# A nanobody against plastocyanin, substitution by substitution

The target was plastocyanin from Methylobacterium.

Target sequence: MPSRNRRLRPLLLVGTMALAGLCAAADSARATLASTTRVVLQKGRHYVPTDLFLRLGDTITLRNEDSSQTHHAFIEADRFSFDAGDQEPGTETRLVLNEPGDFVIQCGIHPKMKLTIHVQ

Starting nanobody, numbered sequentially rather than by an antibody scheme: EVQLLESGGGEVQPGGSLRLSCAASGFTISSSTMSWYRQAPGKQREWVSTILRKGFTFYAESVKGRFTISRDNAKNTLYLQMSSLRAEDTAVYYCATPRNKNPFTTDADEEDYWGQGTLVTVKP

The predicted pose of the binder on its target:
Amino acid sequence: MPSRNRRLRPLLLVGTMALAGLCAAADSARATLASTTRVVLQKGRHYVPTDLFLRLGDTITLRNEDSSQTHHAFIEADRFSFDAGDQEPGTETRLVLNEPGDFVIQCGIHPKMKLTIHVQ
Amino acid sequence: EVQLLESGGGEVQPGGSLRLSCAASGFTISSSTMSWYRQAPGKQREWVSTILRKGFTFYAESVKGRFTISRDNAKNTLYLQMSSLRAEDTAVYYCATPRNKNPFTTDADEEDYWGQGTLVTVKP
């Protein structure tokens, strides 16, 4: 009776479930670790918003919505730095936050443009 | 003691080029933000350019594309390469540094150390 060999097949199904569980757990963990993307606008020579609370592994997308202005977002902190370079109108730049702490994103073209980010 | 000593100023024709130097002593130039400022006769001192500790560079709009800030860490010297010079670039040029706690400023009042200045004259 082939149906009595089904009990050996639960071991194979457990093995398959373990492989599927590992794949699903890896996918879920990967998705959870990269889960939140926050959009920050560079608009009217301001960051919008000007203050942002993030968790480790969150991503900021900086979007230059000024139609005629180039921006240059940067961070220079003791343990972390980021330089977007020249950000032409309509472009986006991504930044992943892998360091906890408070950081200020400035603009190398418009010195009064500041965004404070709090990473926990 | 921190000291900054500018050199390389002089007279130049419009459209000409000049390189300014700022020899630093009493600290390592690569551990500090370094800036150039200028002061035209009868004007307030204005920010020109900055190089950050990690080598990021920034320029005032009036000089962007014409001036290049750089440094030579082995010589402990800051430079300003000026090209396409214009009459409005006539000024005394100063190098300056805030103490190592200030990442970026264009406010002259936030600078802690200044050189003596070097005069650049662009002929009319």
């Amino acid at each position: 009776m082939p149906s009595r060999n089904r009990r050996l097949r639960p071991l194979l199904l457990v093995g398959t479930m373990a492989l599927a569980g590992l794949c699903a757990a890896a996918d879920s963990a990967r998705a959870t670790l990269a889960s939140t993307t926050r959009v920050v606008l560079q608009k009217g020579r301001h960051y919008v918003p000007t203050d942002l609370f993030l968790r480790l592994g969150d991503t900021i997308t900086l979007r230059n919505e000024d139609s005629s202005q180039t921006h240059h977002a940067f961070i220079e902190a003791d343990r972390f730095s980021f330089d977007a370079g020249d950000q032409e109108p309509g472009t986006e730049t991504r930044l992943v936050l892998n360091e906890p702490g408070d950081f200020v994103i400035q603009c190398g073209i418009h010195p009064k443009m500041k965004l404070t980010i709090h990473v926990q | 003691e921190v000291q900054l000593l500018e050199s390389g100023g002089g007279e130049v024709q419009p459209g000409g080029s000049l390189r300014l130097s700022c020899a630093a002593s009493g600290f390592t130039i690569s551990s500090s933000t370094m800036s150039w400022y200028r002061q035209a006769p009868g004007k307030q001192r204005e920010w020109v350019s900055t190089i950050l500790r990690k080598g990021f560079t920034f320029y005032a709009e009036s000089v962007k594309g014409r001036f290049t800030i750089s440094r030579d860490n082995a010589k402990n010297t800051l430079y300003l390469q000026m090209s396409s010079l214009r009459a409005e670039d006539t000024a005394v040029y100063y190098c300056a540094t805030p103490r190592n706690k200030n990442p970026f400023t264009t406010d002259a009042d936030e600078e802690d150390y200044w050189g003596q200045g070097t005069l650049v004259t662009v002929k009319p």

All structures and binding outcomes here were predicted by computation, and none was measured.

## CDR2 and the strand carrying target F74 and E76

With F58Y, the first variant, binding was expected to decrease relative to the template, meaning the best design so far, here the starting nanobody. Binder F58, in CDR2, had packed against target H72, F74 and G108. Tyrosine adds only a hydroxyl, which may have been hard to accommodate there, but the variant had no reliable pose to confirm this. F58 stayed.

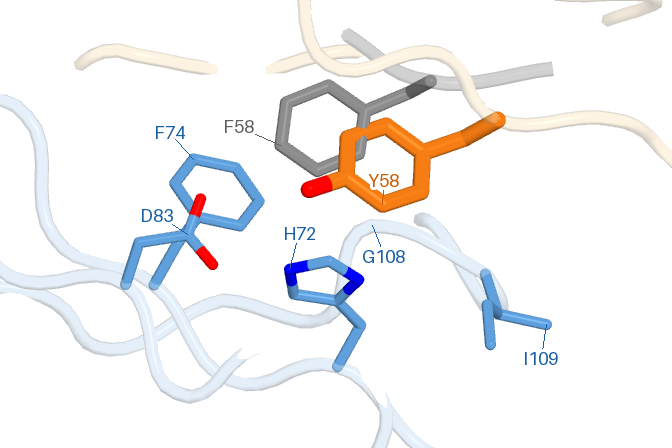
F58Y near target H72, F74 and G108, with the old side chain gray, the new one orange and target residues blue. Dashes in these pictures mark polar contacts in a single prediction; only those that persist from model to model count as bonds in the text.

K54Q probably made no difference to predicted binding, and the template was kept. Binder K54 had rested against target E76 and S81 and hydrogen-bonded to E76 through its backbone. Glutamine could offer the same backbone bond, so the charge may have mattered little, although this pose too was uncertain.

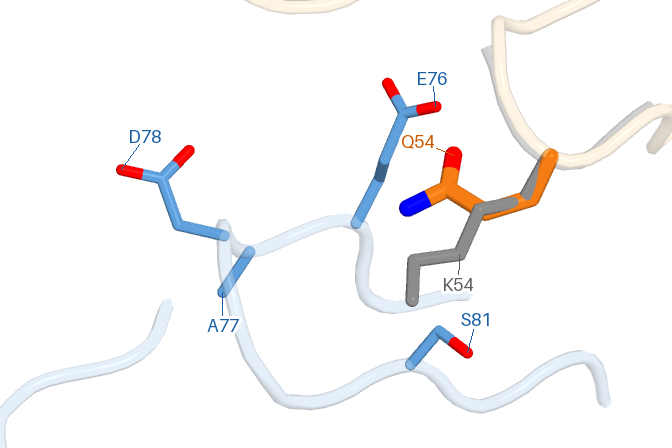
K54Q beside target E76, A77, D78 and S81.

Predicted affinity following L52W and F58M turned out lower, and both were dropped. Binder L52 had lain against target F74 and E76, so both substitutions changed neighbors of F74. Tryptophan may have been too bulky, or flexible methionine a poor replacement for a flat ring. The complex could not be modelled with confidence, and the two effects could not be separated.

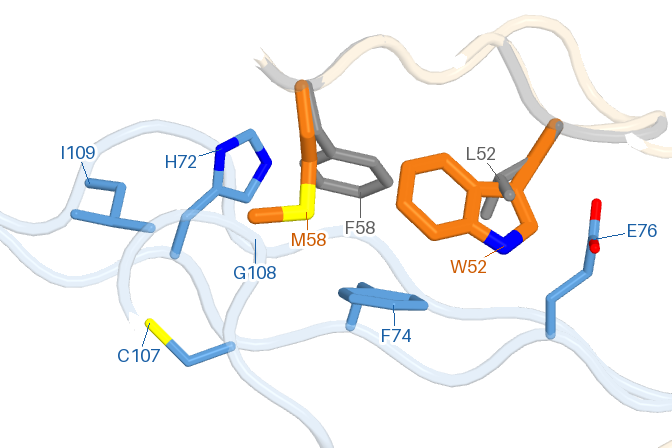
L52W and F58M laid onto the template's pose, near target H72, F74, E76 and G108.

## CDR3 and the loop around target I109

With T33Y and T106N together, predicted affinity increased greatly, and this variant became the template. In CDR3, binder T106 had simply packed against target P111. N106 kept that contact and added a hydrogen bond to the backbone of target I109, a natural partner for an amide side chain. Elsewhere, binder F104 gained a backbone hydrogen bond to target Q106, while binder R53 lost its salt bridge to target D78.

In CDR1, binder T33 had grazed target E76, and Y33 made no consistent contact. The contacts therefore pointed toward N106, but neither substitution was tested alone.

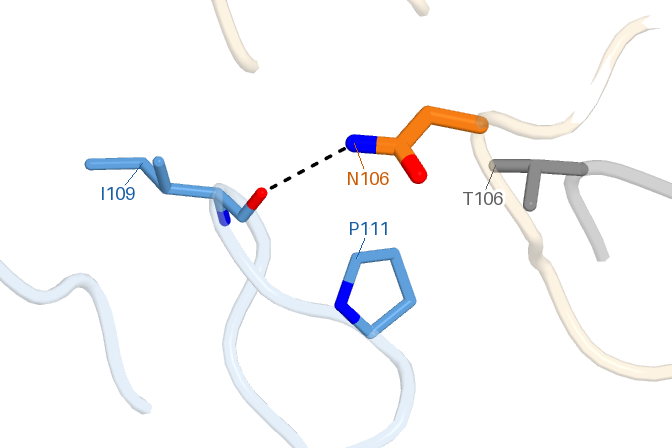
T106N beside target I109 and P111.

For Y59M with N106R, the verdict on predicted binding was strongly unfavorable, and the template stood. Binder Y59 had only brushed target I109, and M59 found no lasting contact. R106 packed against target I109 and bonded to the backbone of G108, but gave up asparagine's bond to I109 and its packing on P111. Binder F56 also lost contact with target F74. The longer arginine may have disturbed the fit, though M59 could have contributed.

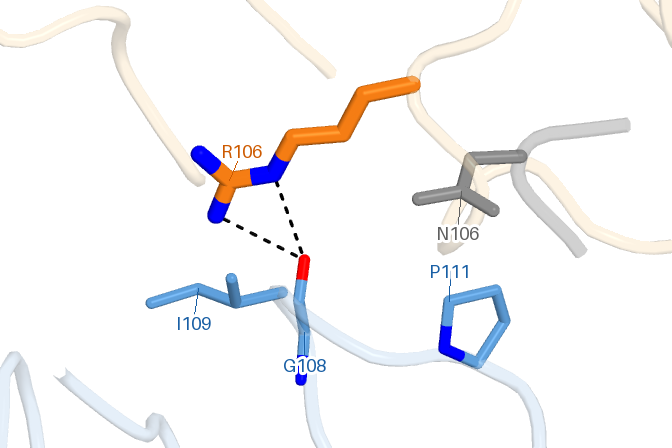
N106R beside target G108, I109 and P111.

## Rings and polar groups in CDR2

What F56Y and F58H did to predicted binding was reduce it sharply, so neither was kept. Binder F56 had covered target F74, S81, F82 and D83, with binder F58 also meeting F74. Both replacements were still aromatic but more polar, and polar groups are costly to bury without partners. That explanation remained an inference, since no dependable pose emerged.

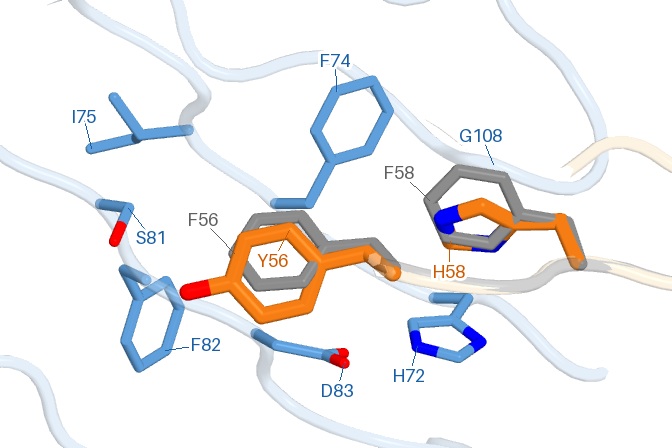
F56Y and F58H laid onto the template's pose, near target H72, F74, S81, F82 and D83.

Once L52S was introduced, binding was expected to increase, and the variant became the template. Leucine's packing against target F74 and E76 gave way to a hydrogen bond from serine to E76. Binder Y33, carried along earlier, now bonded to E76 as well. A small hydroxyl side chain plausibly suited the carboxylate better than a hydrocarbon did, and left room for the tyrosine. This also fitted the poorer result of the pair containing L52W.

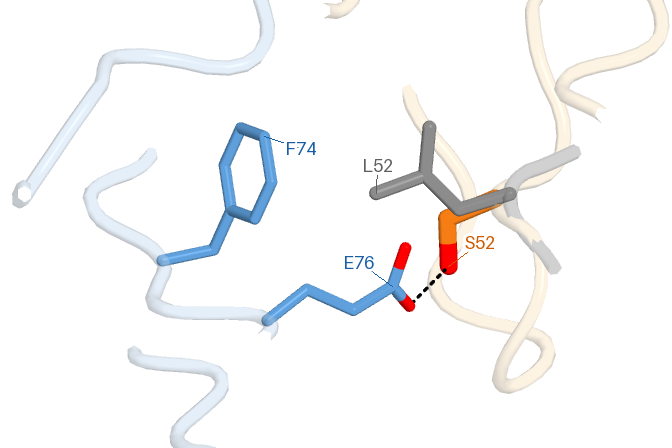
L52S beside target F74 and E76.

## CDR3 around binder position 104

R53D with F104M probably impaired binding severely, according to the prediction, and was discarded. Binder R53 had made a backbone hydrogen bond to target E76, while binder F104 had sat against target F74, G108 and P111. Aspartate may have been repelled by E76, and methionine lacked the ring's broad face. With no trustworthy pose, either could have been responsible.

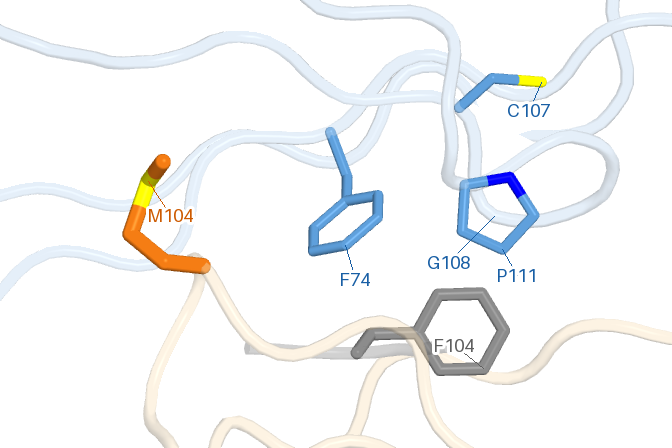
F104M laid onto the template's pose, near target F74, G108 and P111.

Computed affinity following F104Y and D107G turned out far lower, and the template was unchanged. The nanobody shifted: Y104 left the patch of target F74, G108 and P111 to pack against target D102, V104 and T116, bonding to the backbone of D102. Binder Y33 and N106 lost their hydrogen bonds to target E76 and I109, and binder K64 came away from target D86. Binder D107 had made no stable contact, and G107 only skimmed target K112. Glycine may have loosened CDR3.

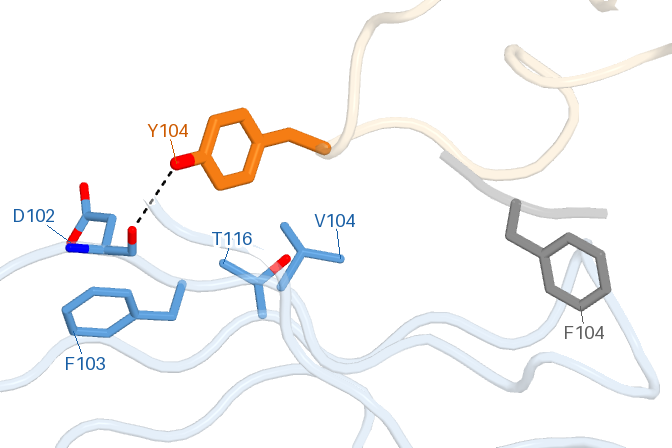
F104Y near target D102, V104 and T116, with the old binder laid onto the new pose.

When F104Y was paired with D107K, predicted affinity increased, and this variant became the template. Y104 retained the packing against target F74, G108 and P111, made a backbone hydrogen bond to target Q106, and added a bond to the backbone of G108. Binder K107, replacing an aspartate with no steady partner, lay near target K112, a like charge, so its contacts did not explain the gain.

The two F104Y variants differed only at position 107, where lysine thus fared far better than glycine. A residue can matter without making a favorable contact, perhaps by shaping its loop.

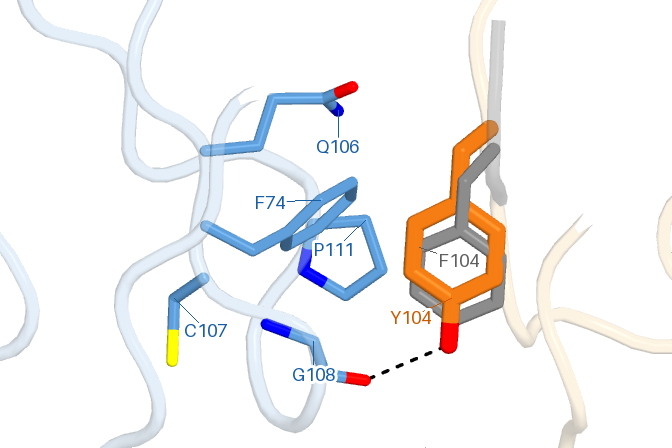
F104Y beside target F74, Q106, G108 and P111.

## The surface around target F74 and its edges

For G55Y with F56L, the predicted binding verdict was unfavorable, and both were left behind. Binder G55 had scarcely reached target E76, and the much larger Y55 only brushed E76 and S81. L56 kept target F74 and D83 but lost the ring's contacts with E76, S81 and F82, while binder K54 also lost S81. Leucine seemed to cover too little surface, and the tyrosine did not make up the difference.

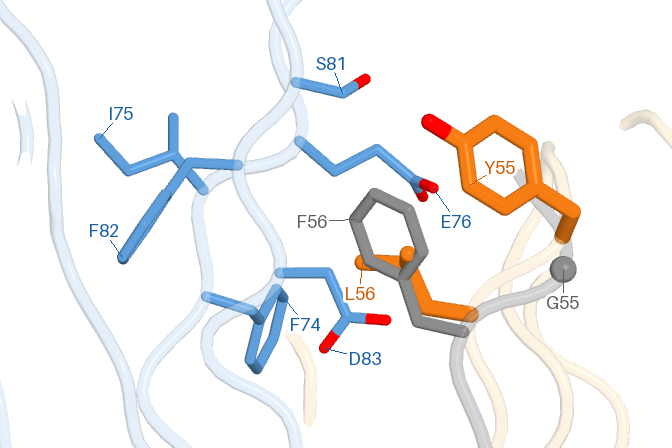
G55Y and F56L near target F74, E76, S81, F82 and D83.

What K54Q and F58L did to modelled binding was reduce it greatly, leaving the template in place and the variant's pose unresolved. Binder K54 had by now added a hydrogen bond to the backbone of target A77, and binder F58 still met target H72, F74 and G108. Because K54Q alone had been neutral, suspicion fell on the lost ring, although that earlier test used a different template.

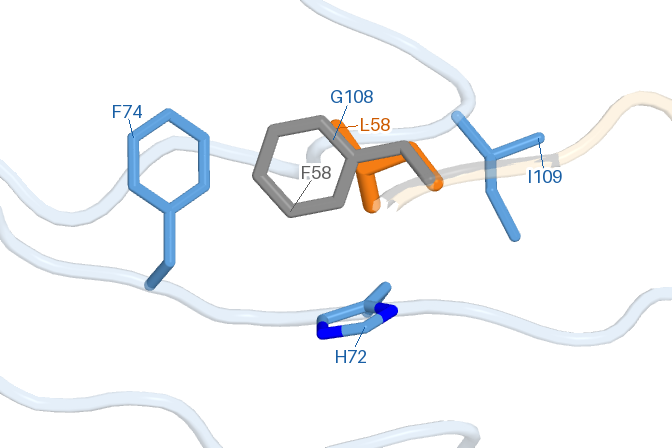
F58L laid onto the template's pose, near target H72, F74 and G108.

With F58H and T105Y, binding was expected to decrease steeply, and the pair was set aside. Binder T105 had made only glancing contact with target P111, and neither new side chain could be placed reliably. The bulky tyrosine may have interfered, but every variant that removed binder F58 from target H72, F74 and G108 had fared worse, suggesting a preference for phenylalanine.

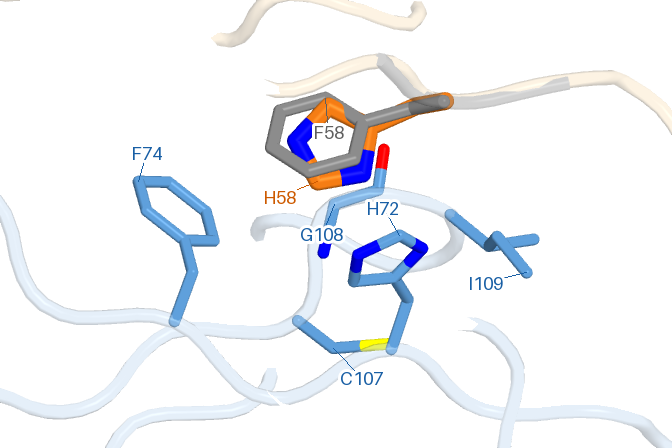
F58H laid onto the template's pose, near target H72, F74 and G108.

Y59F with T105A probably left predicted binding level, and the template was retained. Before and after, binder position 59 lightly touched target I109, and position 105 lightly touched target P111. The hydroxyls removed at these margins apparently contributed little.

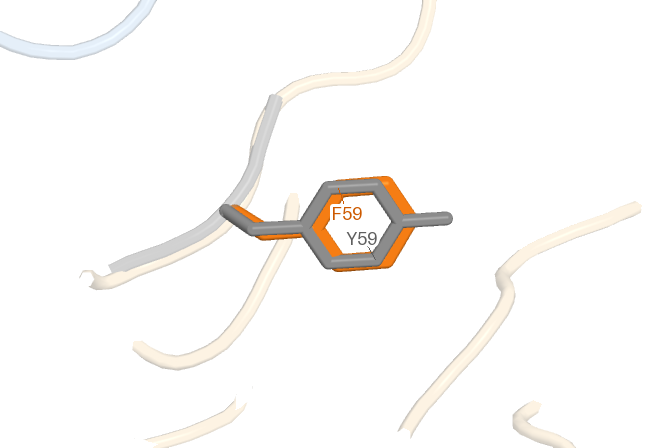
Y59F, with no target residue close enough to be drawn.

Predicted affinity following F56H and N106Y turned out much lower, and neither was adopted. Binder F56 had spanned target F74, E76 and S81 to D83, while binder N106 had bonded to the backbone of target I109 and packed against P111. Histidine may have weakened the packing, and tyrosine may have been too large to reproduce the bond, but no convincing pose was available to tell.

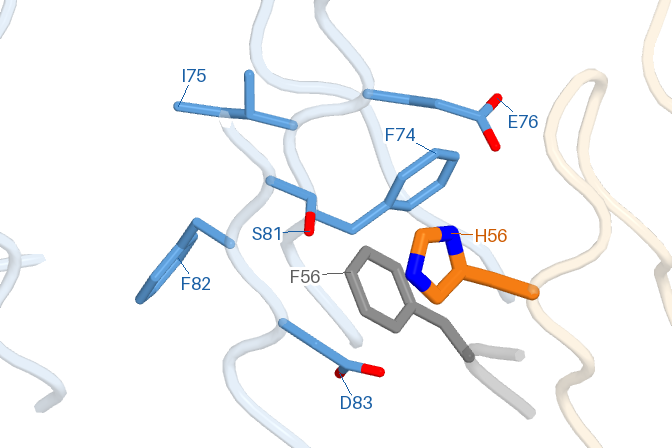
F56H near target F74, E76, S81, F82 and D83.

## The whole interface

The best design carried T33Y, L52S, F104Y, T106N and D107K. It had a confidently modelled interface and was predicted to bind far better than the starting nanobody.

Final sequence: EVQLLESGGGEVQPGGSLRLSCAASGFTISSSYMSWYRQAPGKQREWVSTISRKGFTFYAESVKGRFTISRDNAKNTLYLQMSSLRAEDTAVYYCATPRNKNPYTNKADEEDYWGQGTLVTVKP

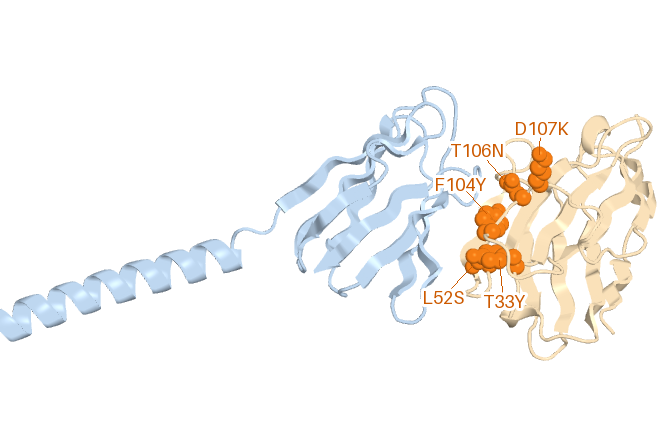
The final complex, with the target pale blue, the binder pale orange and side chains that differ from the start as orange spheres.

The predictions favored aromatic rings around target F74: phenylalanine at binder positions 56 and 58, and phenylalanine or tyrosine at 104, with tyrosine succeeding alongside K107. They also favored hydrogen-bond donors facing target E76, namely a small serine at 52 and tyrosine at 33, supported by the R53 salt bridge and the K54 backbone. At binder position 106, asparagine suited the backbone of target I109. Binder positions 54, 59 and 105 tolerated modest changes.

The predictions argued against replacing F56 or F58, putting bulky residues at 52 or 106, placing an acid at 53, removing the ring at 104, or using glycine at 107. Most of these cautions came from paired substitutions, so they applied more firmly to the pairs than to any one residue.